# Reading a nanobody interface with a YybH family protein

The target is a YybH family protein from Flavobacteriaceae, possibly a single domain of it. Its site spans strands, neighboring loops and a short helical stretch. All structures and effects here are predictions, and none rests on a binding measurement.

Target sequence: MNFINGNITRIVERYTTDAKLFPNDSEIIEGFYDISKHFTMPENVKIVSHKIFPSEIKVVNENAYAYGTYEGTTLTPEGEKISWKGKYVNVWRKENGEWKVYLEIWNSIPL

Starting nanobody: QVQLQESGGGLVQAGGSLRLSCAASGNVDIKLYMGWYRQAPGKEREFVAAILMFGHIGYADSVKGRFTISRDNAKNTVYLQMNSLKPEDTAVYYCASDFRKYWGQGTQVTVSS

Computed backbone of the complex, before any changes:
């Protein structure tokens, strides 16, 4: 929900302090400041739909991993809706008693 | 000021391939949005493909599986690889930045049967 509403603080709070992101066609992003910069959106751009379809989630002690697909739609300032799909893998770890994303990779499905 | 320069258009036989390039200069961040659009004679400009922030990619249904958008951030350039071209793909192809605020001059693609 916060991702759709563009609340960057709530988005970054879902990641561990030492998290690493592996975006499509980009360098690895690590550290709080670079991650929050990565998720900063222009004011008139919104992700109006973002659905996640997990295929597997496995918990191993204080760690977990999951993979699946995602789809979403971005609304541009001109009112254009652009839909996209992709696949992801992430690793979760407990940090201060809360499950947070430690590693996350995603890339697009061209179909 | 932002300038977009398309290249790579031309005449090709049906079934063939072309690779379009869009070189961006000026105060533009191609990581946020770069799009390809096309306009056939007598028709409205239509969406073809876009690469967005977070690396998300969208395609028009008519080009899925045949066209691939990509970018080279070091060269500030976005590409459109067009395979299995059809006469219906004949159009002037435009690149756009900043969510269609800026447009290039266009490059002609003509697909003969």
């Amino acid at each position: 929900m916060n991702f759709i509403n563009g609340n960057i603080t709530r988005i970054v709070e879902r990641y561990t302090t030492d998290a690493k992101l592996f975006p499509n066609d980009s360098e690895i992003i690590e550290g709080f400041y670079d991650i929050s910069k990565h998720f900063t959106m222009p004011e008139n751009v919104k992700i109006v739909s973002h659905k996640i379809f997990p295929s597997e989630i496995k918990v191993v002690n204080e760690n977990a991993y999951a993979y699946g697909t995602y789809e979403g739609t971005t609304l541009t300032p001109e009112g254009e809706k652009i839909s996209w799909k992709g696949k992801y893998v992430n690793v979760w770890r407990k940090e201060n008693g809360e499950w947070k994303v430690y590693l996350e990779i995603w890339n697009s499905i061209p179909l | 000021q932002v300038q977009l320069q398309e290249s790579g258009g031309g005449l090709v036989q049906a079934g063939g391939s072309l690779r379009l390039s869009c070189a961006a200069s000026g105060n533009v961040d191609i990581k946020l949005y770069m799009g390809w659009y096309r306009q056939a004679p007598g028709k409205e400009r239509e969406f073809v493909a876009a690469i967005l922030m977070f690396g998300h990619i969208g395609y028009a249904d008519s080009v899925k599986g045949r066209f691939t958008i990509s970018r080279d951030n070091a060269k500030n350039t976005v590409y459109l690889q067009m395979n299995s071209l059809k006469p219906e793909d004949t159009a002037v192809y435009y690149c756009a930045s900043d969510f269609r605020k800026y447009w290039g001059q266009g490059t002609q693609v003509t697909v003969s049967s």

Numbering runs sequentially along each chain and follows no antibody scheme. Each design changes one binder residue and is compared with the reference, the best design so far, which is initially the starting nanobody.

## The CDR2 and CDR3 contact patches

Does F54P leave the binder's predicted affinity intact?

Result: No, it drops. In CDR2, F54 lies against target H38, F39, M41 and I47, and its backbone hydrogen-bonds to target W106. With proline, the binder cannot be placed reliably, perhaps because it loses the aromatic surface and its backbone is constrained.

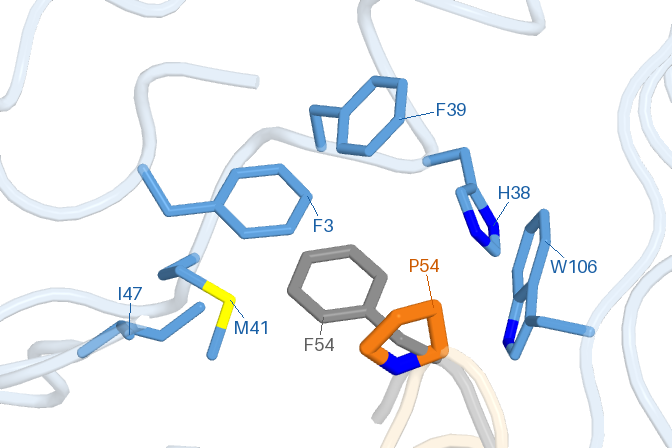
F54P near target H38, F39, M41, I47 and W106, with the old side chain gray, the new one orange and target residues blue. Throughout, dashed lines are the polar contacts of just the one model drawn; the discussion ignores those that don't recur across predictions.

How does R100P compare with the reference in predicted affinity?

Result: It falls short. R100 in CDR3 touches target E78 and forms a salt bridge with target E80. The proline design has no dependable binding geometry, which could reflect either the missing charge or a stiffened loop.

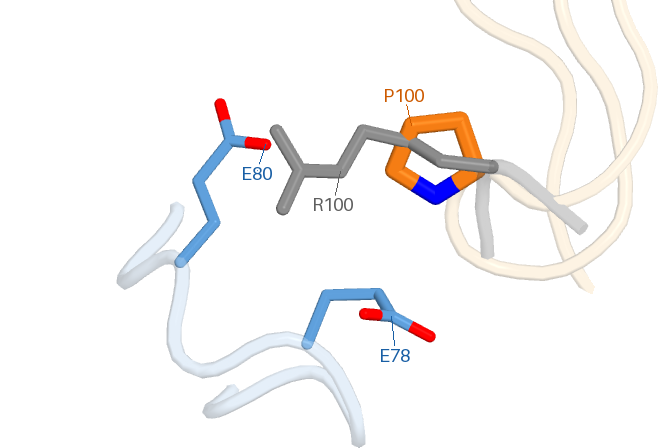
R100P beside target E78 and E80.

Is the predicted effect of F99L on affinity enhancing, neutral or detrimental?

Result: Detrimental. F99 in CDR3 rests on target V45, T76 and P77, and with leucine the docking becomes uncertain. Leucine is also hydrophobic, but may be too small to span this patch.

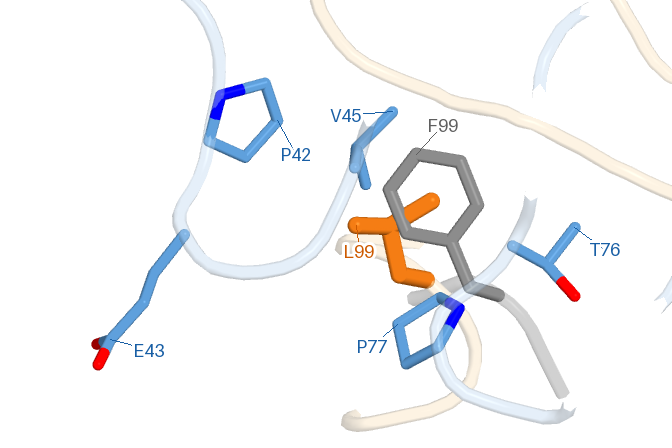
F99L near target V45, T76 and P77.

What does G55R do to predicted affinity?

Result: It lowers it. The backbone of G55 in CDR2 hydrogen-bonds to target N24 and S108, and arginine leaves the binder's position unresolved. So close an approach may leave little room for a side chain.

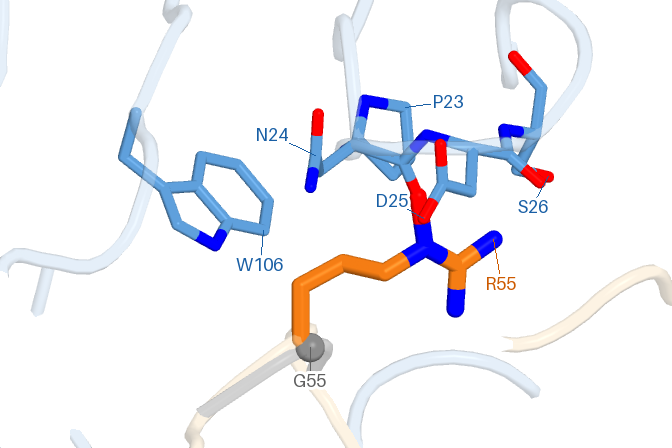
G55R near target N24, D25 and W106.

Is predicted affinity preserved with G55V?

Result: No, it falls. Valine is shorter and uncharged, yet no convincing complex emerges to show glycine's hydrogen bonds surviving. Charge alone therefore seems unlikely to explain this position's sensitivity.

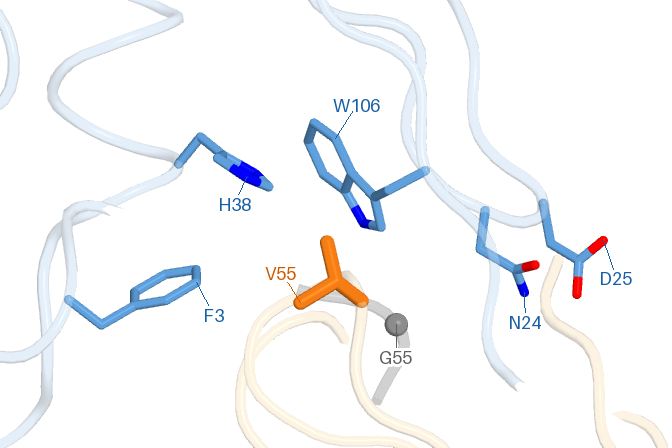
G55V near target N24, D25 and H38.

Where does G58A stand against the reference in predicted affinity?

Result: Below it. G58 in CDR2 only grazes target I82 and S83, and the alanine design has no reliable placement. These faint contacts do not explain the loss.

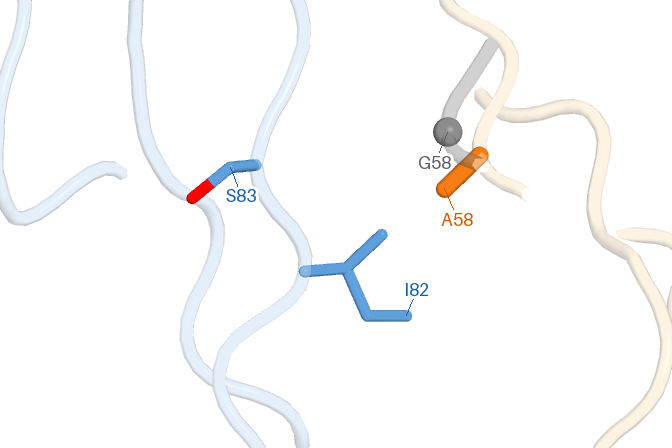
G58A beside target I82 and S83.

How would you classify the predicted effect of F99N on affinity?

Result: Detrimental. A small polar amide replaces the ring that covers target V45, T76 and P77, and the bound arrangement is uncertain. Together with leucine, this suggests a need for a broad nonpolar side chain.

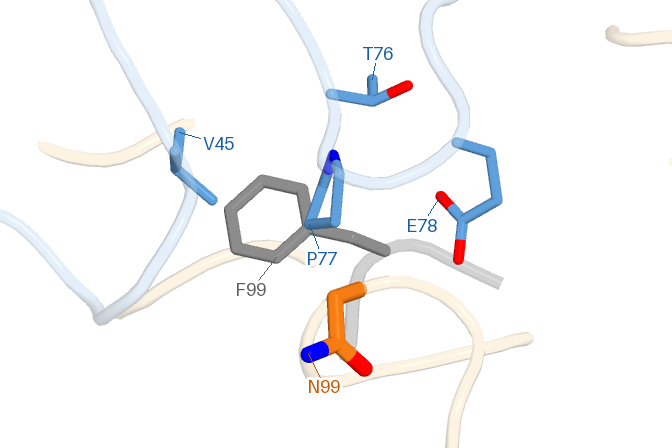
F99N near target V45, T76 and P77.

## CDR2 along the target's strands and C-terminal tail

What happens to predicted affinity with Y59R?

Result: It stays about the same. Y59 makes no lasting target contact, whereas arginine touches target P110 and L111 and hydrogen-bonds to the L111 backbone. These added contacts bring no clear gain, and the change is not kept.

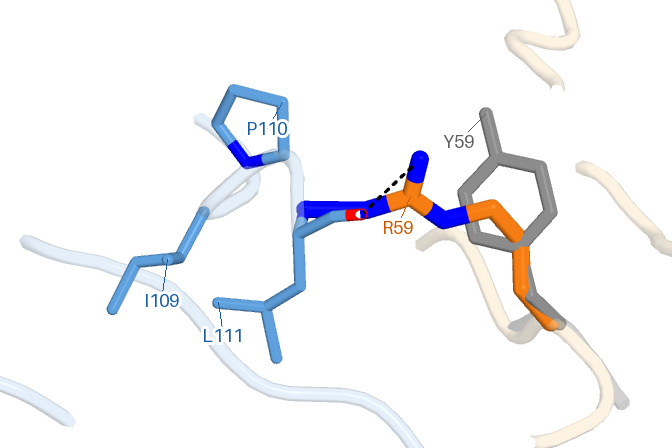
Y59R beside target P110 and L111.

Does G55K leave predicted affinity intact?

Result: No, it drops. Like arginine and valine, lysine gives no trustworthy complex. Glycine's close backbone approach to target N24 and S108 probably depends on its tiny size or its unusual conformational freedom.

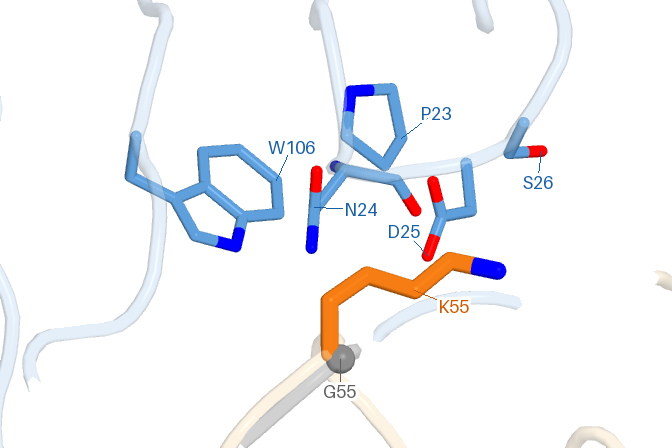
G55K near target N24, D25 and S26.

How does G58R compare with the reference in predicted affinity?

Result: It outperforms it and becomes the new reference. Where glycine hardly reaches the target, arginine lies along target I82 and hydrogen-bonds to the backbone of target S83. Its length and polar tip may offer what alanine cannot.

Elsewhere, binder H56 gains a hydrogen bond to target Y70, while binder I57 meets target P110 and forms a main-chain hydrogen bond with target L111. Binder framework residues Y37 and F47 lose their respective contacts with target E80 and I82, so the benefit may involve a wider shift in fit.

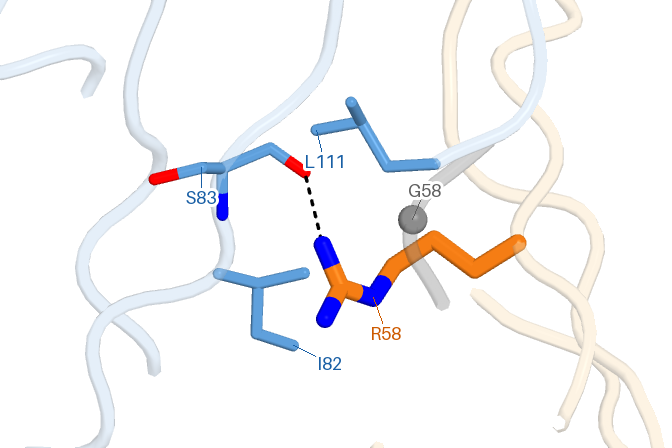
G58R with target I82, S83 and L111.

Is M53H predicted to be enhancing, neutral or detrimental for affinity?

Result: Enhancing, and it joins G58R in the reference. M53 in CDR2 touches only target M41 at this stage. Histidine keeps that contact, reaches target T74 and W84, and hydrogen-bonds to T74. A ring with polar nitrogens plausibly suits this mix of nonpolar surface and hydroxyl group. Binder F54 also picks up target I47, and binder H56 picks up target S108.

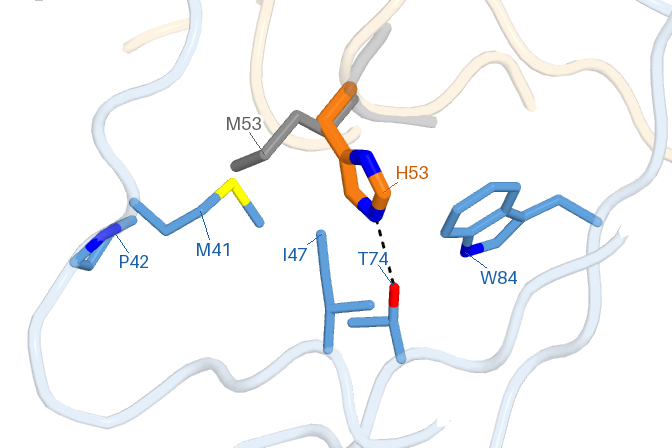
M53H among target M41, T74 and W84.

## The CDR3 patch and the center of CDR2

What does F99L do to predicted affinity with G58R and M53H in place?

Result: It lowers it sharply. F99 now spans target V45, T76 and I82, while leucine retains only T76. The shrunken footprint supports the inference that this position needs the ring's breadth.

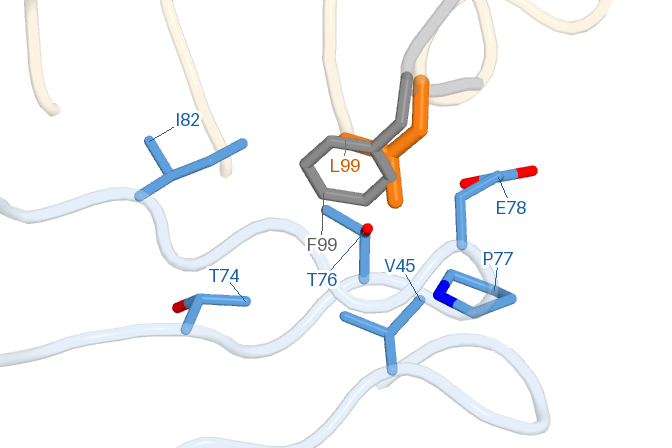
F99L near target V45, T76 and I82.

Does predicted affinity hold up under H56A?

Result: No, it declines. H56 in CDR2 hydrogen-bonds to target Y70 and nestles against Y70, W84 and S108. Alanine keeps only W84, probably because it lacks both reach and a polar group. A new contact between binder R58 and target L111 does not compensate.

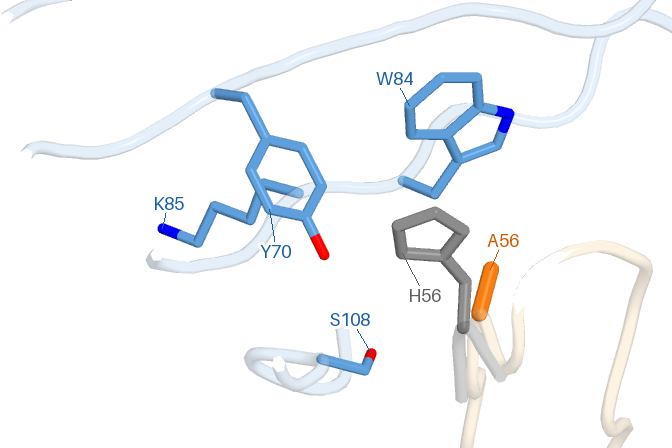
H56A near target Y70, W84 and S108.

How does L52S measure up to the reference in predicted affinity?

Result: It falls far short. L52 in CDR2 leans on target I82, and with serine the binder has no credible docked position. Losing a hydrophobic partner for I82 is a likely factor, though it may not explain so large a drop.

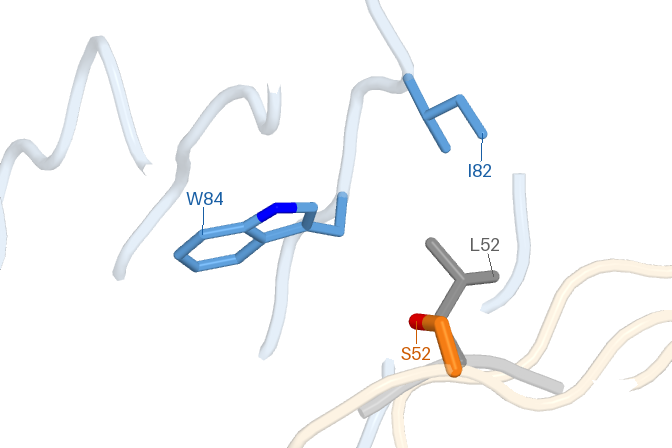
L52S beside target I82 and W84.

Would you class the predicted effect of F54E on affinity as enhancing, neutral or detrimental?

Result: Detrimental. F54 now touches target F3, H38, F39, M41 and I47. Glutamate keeps F3 and H38 and hydrogen-bonds to target H38 and W106, but gives up F39, M41 and I47. Binder H53 also stops resting against target T74. The polar bonds apparently cannot repay the lost hydrophobic contact.

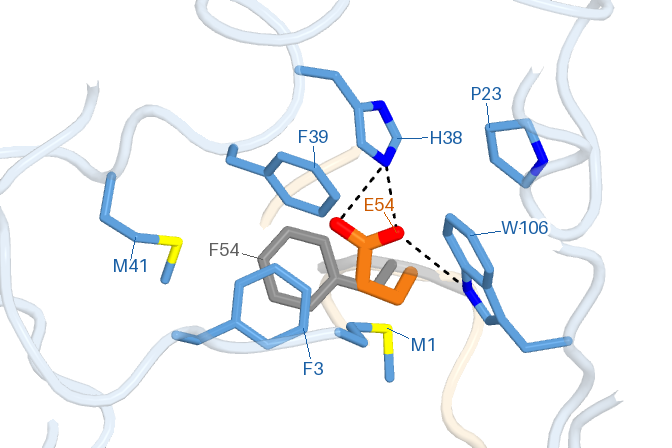
F54E among target F3, H38, F39, M41 and W106.

What does F54W do to predicted affinity?

Result: It raises it, and the change is kept. Tryptophan preserves the contacts with target H38, F39, M41 and I47 and the backbone hydrogen bond to target W106. It trades target F3 for W84 and adds a hydrogen bond to the H38 backbone. The larger ring, with its own hydrogen-bond donor, seems to fill this pocket better.

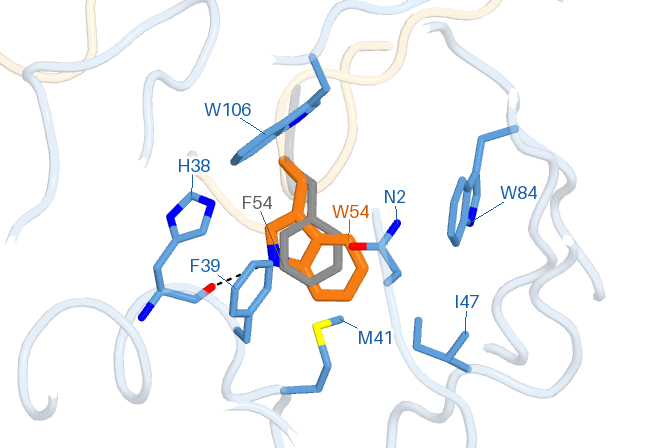
F54W among target H38, F39, M41, I47, W84 and W106.

## What the target wants from a binder

The best design combines M53H+F54W+G58R. Its predicted binding is far better than that of the starting nanobody, and its interface is modelled with confidence.

Final nanobody: QVQLQESGGGLVQAGGSLRLSCAASGNVDIKLYMGWYRQAPGKEREFVAAILHWGHIRYADSVKGRFTISRDNAKNTVYLQMNSLKPEDTAVYYCASDFRKYWGQGTQVTVSS

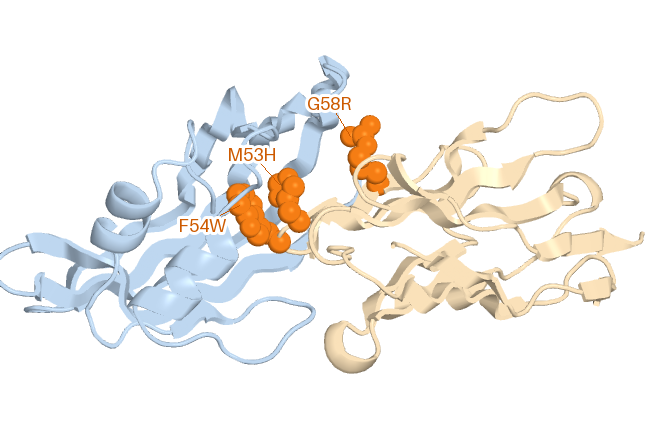
The whole final complex, with the target pale blue, the binder pale orange and side chains that differ from the start as orange spheres.

CDR2 carries most of the interface. The predictions favor a large aromatic at binder position 54, with tryptophan the best tried, in the pocket around target F39, M41 and I47. They favor histidines at binder 53 and 56, which pair ring contact with hydrogen bonds to target T74 and Y70. Target I82 is best served by hydrophobic leucine at binder 52 and by arginine at binder 58, which also reaches the target's S83 backbone.

In CDR3, the predictions favor phenylalanine at binder 99 over target V45, T76, P77 and I82, and arginine at binder 100 opposite target E80, although only proline is tested against it.

They favor keeping glycine at binder 55 and avoiding proline at 54 or 100, glutamate at 54, alanine at 58, and smaller side chains at 52, 56 or 99. Extra contacts alone are not enough: those that binder R59 makes with the target's tail leave predicted affinity about the same.